Mutations in an antibody Fv against an iron ABC transporter substrate-binding protein

An aspartate on a strand of the target stood out in this site, as the centre of a cluster of hydrogen bonds from the antibody's CDR-H3 loop. The target was an iron ABC transporter substrate-binding protein from an unclassified Picosynechococcus, possibly a single domain of it. All structures and outcomes here were computed predictions, untested by experiment.

Target sequence: MANITYVPANKDVIAADGANLREKALQNGVDLYTFGGKLMNCGGVGQCGTCIVEILEGMENLSPKTDFEERRLKRKPPTYRLACQTLAHGDVVVKTKP

Starting design: VH: QVQLQESGPGLVKPSETLSLTCTVSGFSYKFYLLHWVRQAPGKGLEWLGVISLLGMTNYNTPFTSRLTISVDTSKNQFSLKLSSVTAADTAVYYCARQRNNALLHWGQGTLVTVSS VL: EIVLTQSPDFQSVTPKEKVTITCRASQSVYDELHWYQQKPDQSPKLLIKHATTLQSGIPSRFSGSGSGTDFTLTINSLEAEDAATYYCQQSFSSIWTFGQGTKLEIK

Binder residues carry H: for the heavy chain or L: for the light chain, target residues have no prefix, and numbering is sequential along each chain. Each variant was made from and compared with the reference, the best design up to that point.

1. The first variant had glutamine in place of H:Lys30, valine in place of H:Leu33 and arginine in place of H:Thr57. The lysine had formed a salt bridge with Glu57, the leucine had rested against Asn10 and the central aspartate, Asp12, and the threonine had grazed Asn10. Predicted affinity was lower than for the starting design. No reliable binding pose emerged, so the lost charge pair and reduced packing were only possible causes.

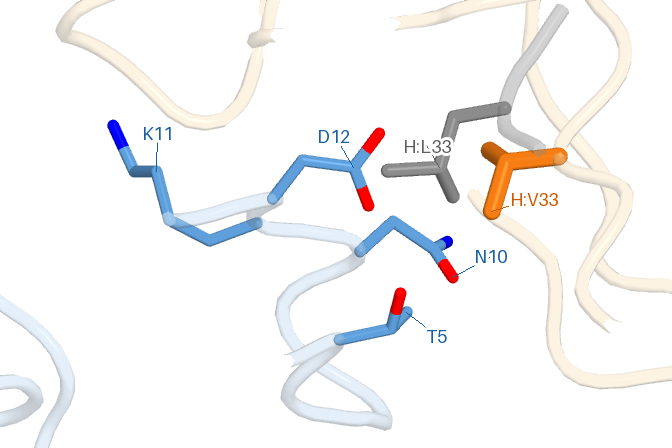
Valine (orange) in place of H:Leu33 (gray), with target residues Thr5, Asn10, Lys11 and Asp12 in blue. Each close-up shows one of several predicted models, with close polar atoms joined by dashes; the description keeps to bonds found in a majority of the models.

2. Histidine went in place of H:Lys30, tyrosine in place of H:Val50 and methionine in place of H:Leu54. The old residues had contacted Glu57, Asn10 and Leu56, respectively. This variant underperformed in silico and could not be placed on the target with confidence. Tyrosine may have crowded Asn10, although this variant, like the first, also gave up the lysine.

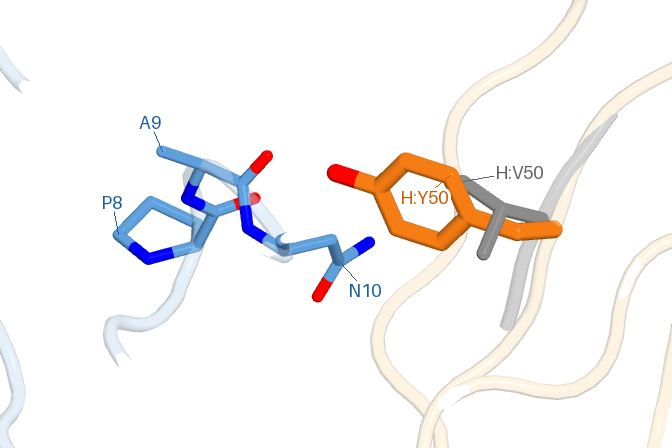
Tyrosine in place of H:Val50, overlaid on the earlier design's pose beside Pro8, Ala9 and Asn10.

3. The only mutation was leucine in place of L:Phe92, a CDR-L3 residue whose backbone had hydrogen-bonded to Lys11. Predicted affinity was essentially unchanged, and the starting design remained the reference. Leucine kept the bond, as was reasonable for a contact made through the main chain.

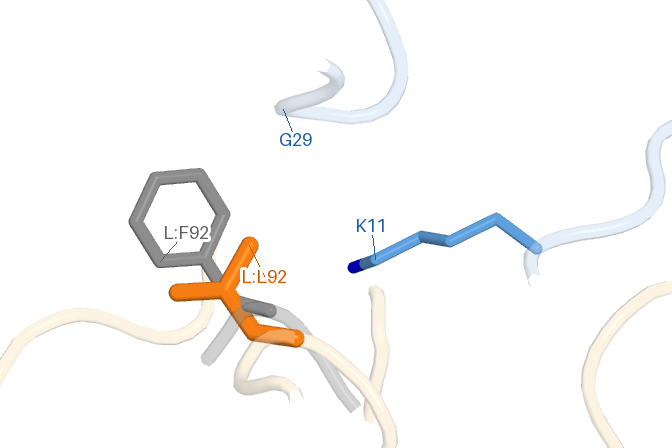
Leucine in place of L:Phe92, with Lys11 and Gly29.

4. This variant combined asparagine in place of H:Tyr29, leucine in place of H:Met56 and aspartate in place of H:Asn100. The tyrosine had made no lasting contact. The methionine had lain against Val7 and Pro8 with its backbone bonded to Asn10, and H:Asn100 had lain against Ile14 with its backbone bonded to Asp12. In silico the variant roughly matched the reference, and it was not kept. H:Asp100 preserved the old contacts, H:Leu56 retained only Pro8, and H:Asn29 brushed Asp91. Small gains and losses may have cancelled.

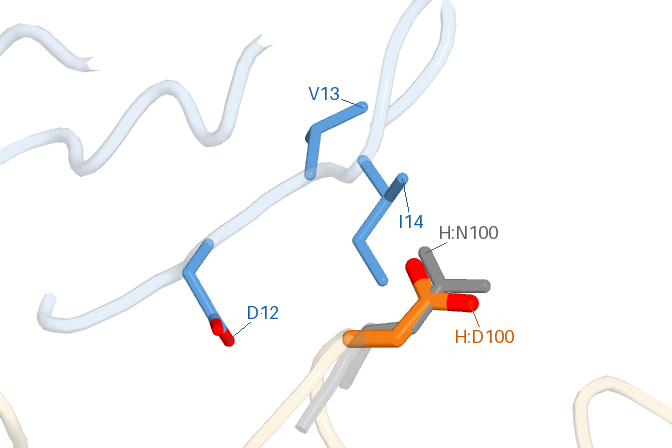
Aspartate in place of H:Asn100, with Asp12, Val13 and Ile14.

5. In CDR-L1, asparagine was put in place of L:Glu32, which had only skimmed Asn28. Predicted affinity was higher, and this variant became the reference. The new side chain hydrogen-bonded to the backbone of Gln27, in a target helix. Elsewhere, H:Asn58 gained a hydrogen bond to Asn10, and L:Phe92 settled against Asn28 and Gly29. A short neutral amide can donate a hydrogen bond to a backbone carbonyl, which a carboxylate cannot, and this probably helped seat the light chain.

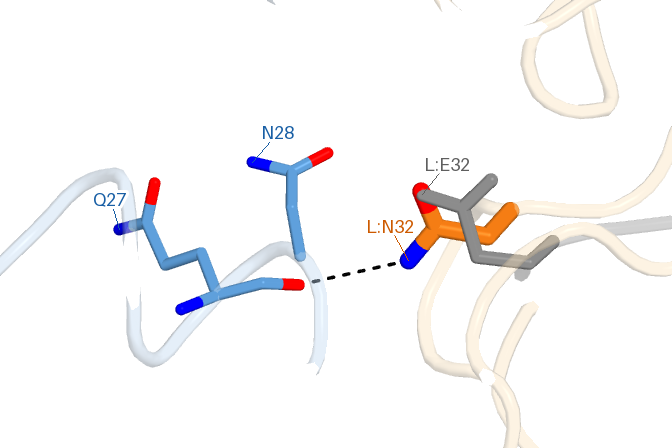
Asparagine in place of L:Glu32, with Gln27 and Asn28.

6. Phenylalanine was tried in place of H:Asn100. In the new reference, this asparagine had bonded through its side chain to the Ile14 backbone, in addition to its earlier contacts with Asp12 and Ile14. The mutation was expected to hurt greatly, and it left no dependable pose. A large ring could not supply that side-chain bond and may not have fitted so near the strand.

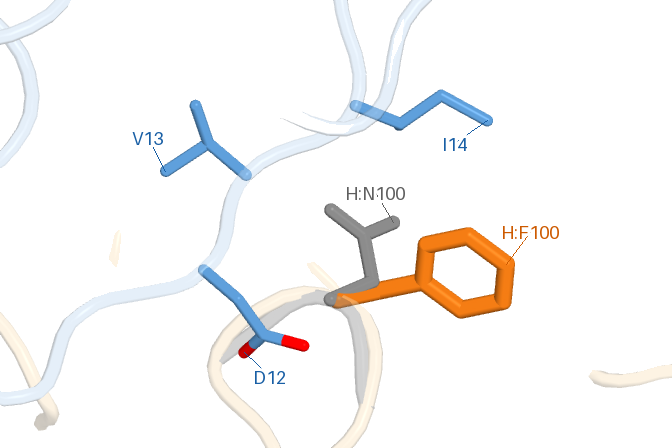
Phenylalanine in place of H:Asn100, beside Asp12, Val13 and Ile14.

7. The mutations were phenylalanine in place of H:Ser52, histidine in place of H:Arg99 and tyrosine in place of L:Phe92. The serine had lightly touched Asn10, the arginine had leaned on Ile14, and L:Phe92 had contacted Lys11, Asn28 and Gly29. Predicted affinity was far lower. The binding geometry was unresolved, and no single mutation could be blamed, though added bulk beside Asn10 or the helix was a plausible cause.

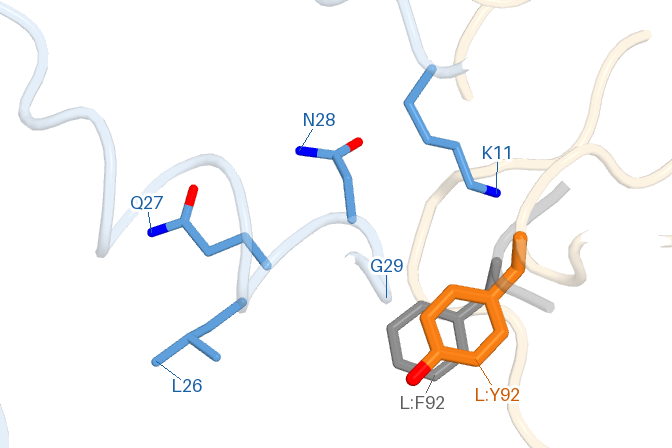
Tyrosine in place of L:Phe92, with Lys11 and the stretch from Leu26 to Gly29.

8. Threonine in place of H:Leu33 and aspartate in place of L:Ser91 accompanied tyrosine in place of L:Phe92. The leucine had covered Asn10 and Asp12, both light-chain residues had bonded to Lys11 through their backbones, and the phenylalanine had also met Asn28 and Gly29. The variant underperformed badly in silico, with no trustworthy arrangement of the complex. Each mutation made a contact position more polar, which may have cost more in shed water than it returned in bonds.

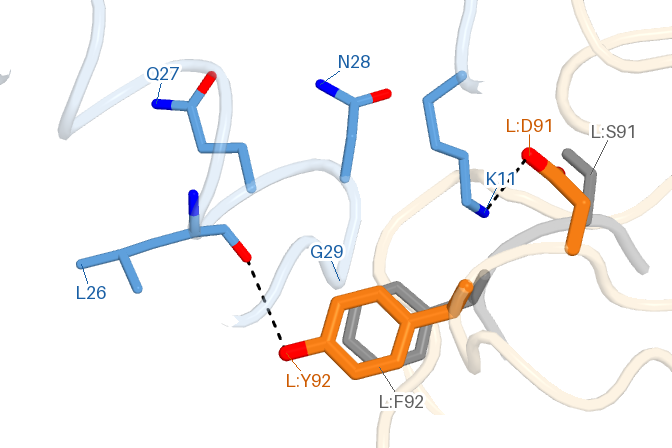
Tyrosine in place of L:Phe92 and aspartate in place of L:Ser91, with Lys11 and Leu26 to Gly29.

9. Asparagine stood in place of H:Arg99, which had lain against Ile14. This mutation was expected to hurt. The shorter residue lost Ile14 and made only glancing contact with Asp12. Arginine's value here probably came from its reach and its chain of methylene groups, which could cover a hydrophobic side chain.

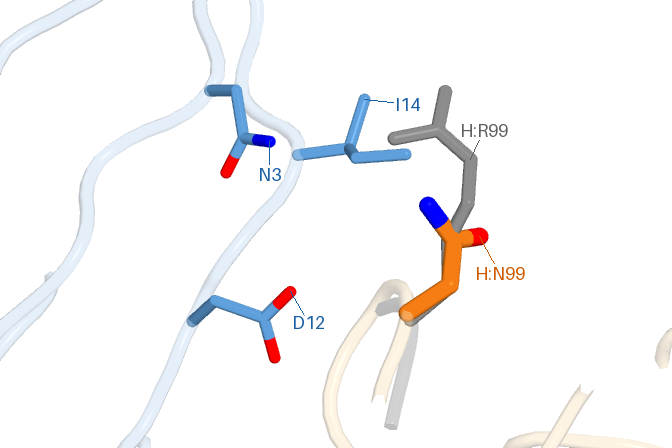
Asparagine in place of H:Arg99, with Asn3, Asp12 and Ile14.

10. This variant carried arginine in place of H:Ser52, tyrosine in place of L:Phe92 and aspartate in place of L:Ser94. The serines had sat at the fringes of Asn10 and Lys11, respectively, while the phenylalanine had spanned Lys11, Asn28 and Gly29. Predicted affinity was much lower, and the pose was too uncertain to interpret. Tyrosine at L:92 was common to this result and those of variants 7 and 8, making it a suspect, but it had always come with other mutations.

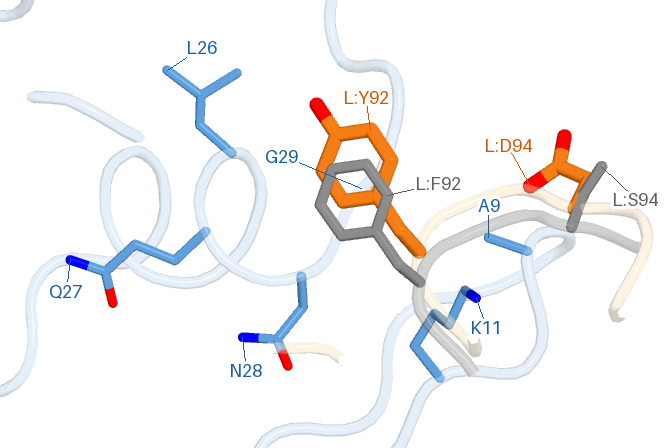
Tyrosine in place of L:Phe92 and aspartate in place of L:Ser94, with Ala9, Lys11 and Leu26 to Gly29.

11. Aspartate in place of L:Ser94, the serine that had grazed Lys11, was then tested alone. It was expected neither to help nor to hurt, and was not carried forward. The aspartate rested on Ala9 and formed no salt bridge with Lys11. The loss in variant 10 therefore probably came from the other mutations or from the combination.

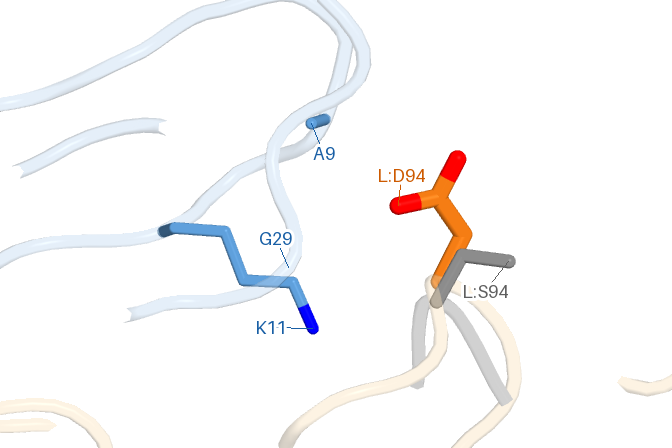
Aspartate in place of L:Ser94, with Ala9, Lys11 and Gly29.

12. Serine went in place of H:Met56, aspartate in place of H:Leu104 and glycine in place of L:Phe92. The methionine had contacted Val7, Pro8 and Asn10, and the phenylalanine Lys11, Asn28 and Gly29, while the leucine had no regular partner on the target. The combination underperformed in silico. The antibody took a different pose, in which H:Ser56 bonded to Asp12 and touched Ile14, and neither H:Asp104 nor L:Gly92 held a contact. Removing large hydrophobic side chains from both chains may have unseated the original arrangement.

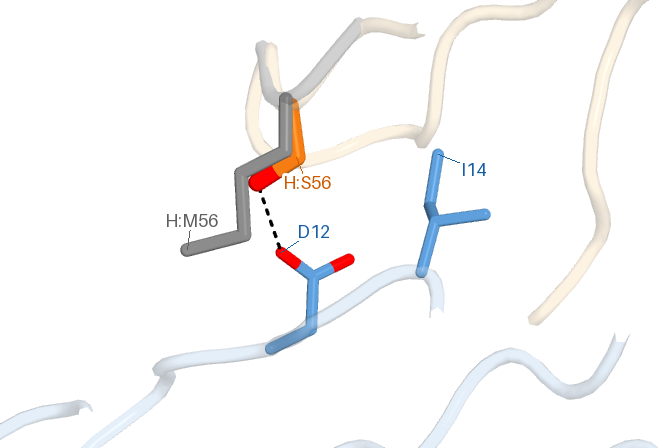
Serine in place of H:Met56 near Asp12 and Ile14, with the old binder overlaid on the new pose.

13. Glycine in place of L:Phe92 was next made singly, at the position that had bonded to Lys11 and covered Asn28 and Gly29. Predicted affinity was far lower, with no convincing pose. Glycine removed the side chain and probably loosened the backbone that held Lys11, whereas leucine, tolerated in variant 3, had offered both bulk and restraint. The contacts did not explain why variant 12 suffered less.

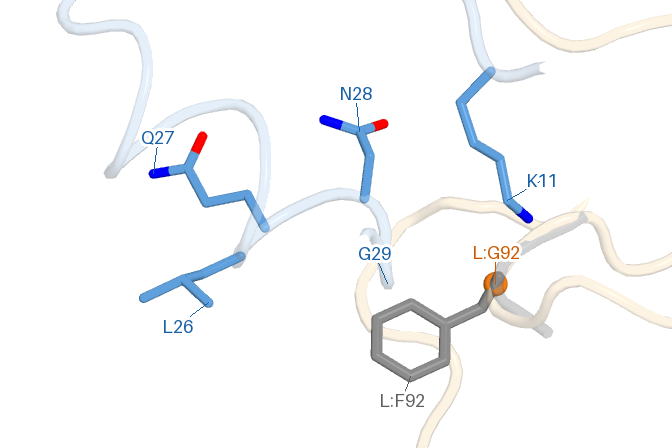
Glycine in place of L:Phe92, overlaid on the earlier design's pose with Lys11 and Leu26 to Gly29.

14. Arginine was introduced in place of H:Gln98, which had hydrogen-bonded to the Asn10 backbone and to Asp12 while packing against the latter. The variant underperformed by a wide margin in silico, and its position on the target was undetermined. Although a positive charge near Asp12 might have seemed attractive, arginine was probably too long and lacked glutamine's ability to both donate and accept hydrogen bonds.

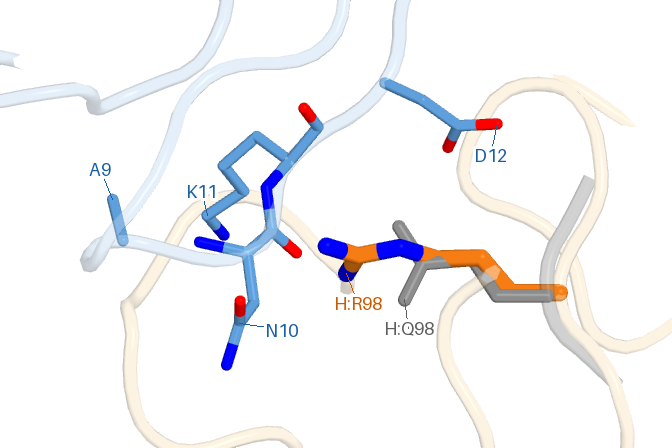
Arginine in place of H:Gln98, overlaid on the earlier design's pose with Ala9, Asn10, Lys11 and Asp12.

15. Histidine was put in place of H:Asn100, the partner of Asp12 and Ile14. Predicted affinity was lower. Histidine kept the main-chain bond to Asp12 and the packing against Ile14, but lost the bond to the Ile14 backbone. A small polar residue seemed to fit best here, since phenylalanine had cost more and aspartate had been tolerated, among other mutations, in a design that lacked that bond.

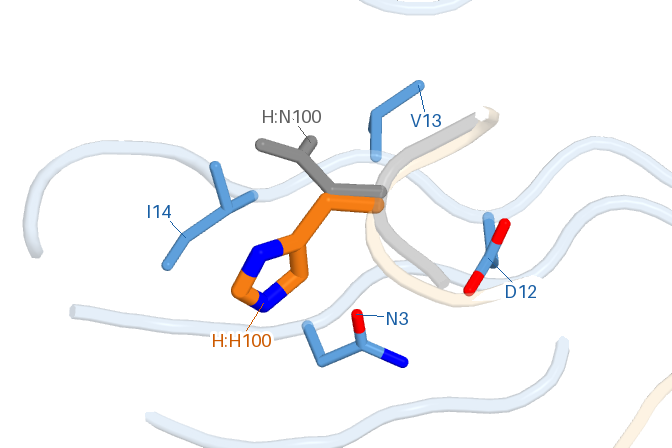
Histidine in place of H:Asn100, with Asn3, Asp12, Val13 and Ile14.

16. In CDR-H2, tyrosine went in place of H:Leu53, which had made no persistent contact with the target. The mutation was expected to help, and it joined L:Asn32 in the reference. Tyrosine formed a hydrogen bond to Glu57. Its longer, hydroxyl-tipped side chain apparently reached a carboxylate to which leucine had nothing to offer.

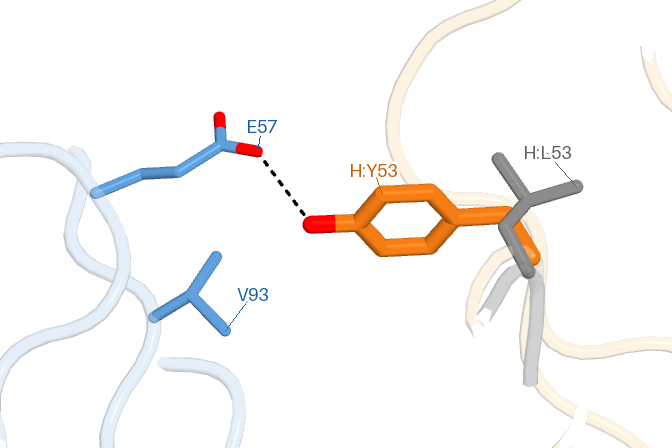
Tyrosine in place of H:Leu53, with Glu57 and Val93.

17. This variant had phenylalanine in place of H:Tyr32, leucine in place of L:Phe92 and valine in place of L:Ile95. Of the old residues, only L:Phe92 had steadily engaged the target, at Lys11, Asn28 and Gly29. The variant underperformed the reference in silico. Leucine held Lys11 and Gly29 but lost Asn28. That contact had appeared only with L:Asn32, which might explain why leucine was harmless in variant 3, although the other mutations could also have altered loop shape.

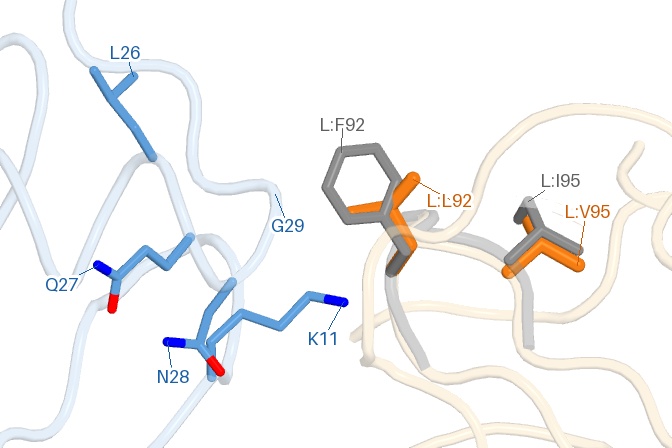
Leucine in place of L:Phe92 and valine in place of L:Ile95, with Lys11 and Leu26 to Gly29.

18. Threonine in place of H:Met56 was combined with aspartate in place of H:Leu104 and serine in place of L:Thr52. The methionine had covered Val7 and Pro8 and bonded through its backbone to Asn10, while the others had no stable target contact. This variant outperformed the reference in silico and replaced it. Threonine gave up Val7, kept Pro8 and the backbone bond, and added a side-chain hydrogen bond to Asn10. Its branched shape and hydroxyl may have combined packing with bonding there, as neither leucine nor serine had done in their variants, but its contribution was not isolated.

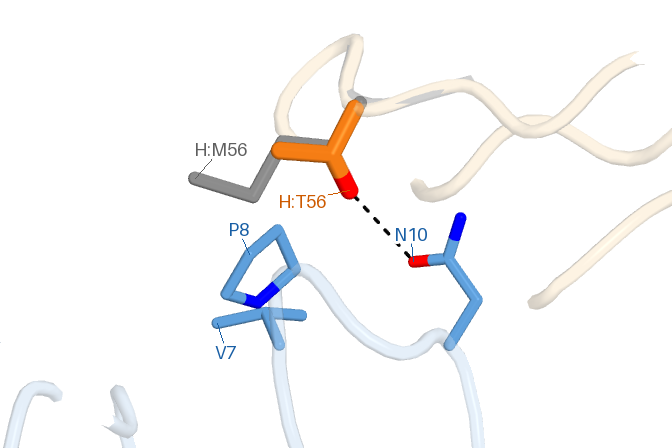
Threonine in place of H:Met56, with Val7, Pro8 and Asn10.

Variant 18 was the best design overall, carrying H:Tyr53, H:Thr56, H:Asp104, L:Asn32 and L:Ser52. Its predicted affinity was far higher than that of the start, and its interface was modelled with moderate confidence.

Final design: VH: QVQLQESGPGLVKPSETLSLTCTVSGFSYKFYLLHWVRQAPGKGLEWLGVISYLGTTNYNTPFTSRLTISVDTSKNQFSLKLSSVTAADTAVYYCARQRNNALDHWGQGTLVTVSS VL: EIVLTQSPDFQSVTPKEKVTITCRASQSVYDNLHWYQQKPDQSPKLLIKHASTLQSGIPSRFSGSGSGTDFTLTINSLEAEDAATYYCQQSFSSIWTFGQGTKLEIK

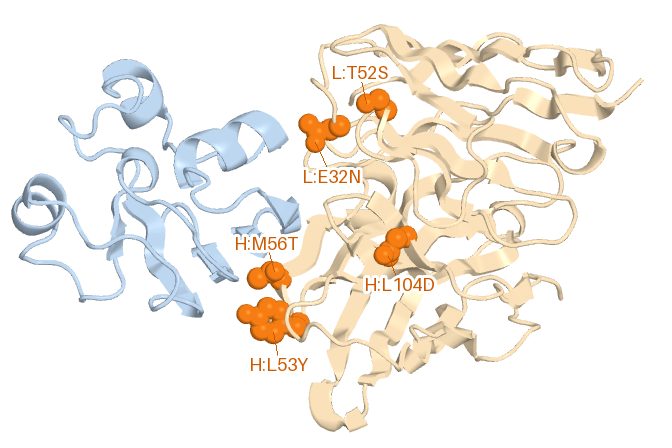
The whole final complex, with the target in pale blue, the binder in pale orange and side chains that differ from the start as orange spheres.

In the final model, H:Tyr29 lay against Asn3 and Asp91 and bonded to Thr5, H:Leu54 covered Val7, and H:Phe31 still rested on Glu57 and Val93. Neither the H:Lys30 salt bridge nor the H:Tyr53 bond to Glu57 appeared among its contacts, so the explanation for variant 16 remained tentative.

Overall, the predictions favored a binder that followed the target strand from Asn10 to Ile14 with neutral, hydrogen-bonding side chains: H:Thr56 and H:Asn58 at Asn10, and H:Gln98, H:Asn100 and H:Asn101 around Asp12. Packing from H:Leu33, H:Val50 and the long H:Arg99 surrounded these bonds, and tyrosine was preferred to leucine at H:53. On the light chain, they favored a small amide at L:32 for the Gln27 backbone, a main chain from L:91 to L:93 positioned to hold Lys11, and phenylalanine at L:92 against Asn28 and Gly29. They disfavored rings at H:100, arginine at H:98, the shorter asparagine at H:99 and glycine at L:92. Bulky residues at H:50 or H:52, smaller ones at H:33, replacement of H:Lys30 and tyrosine at L:92 also looked unfavorable, though only on the evidence of combined mutations.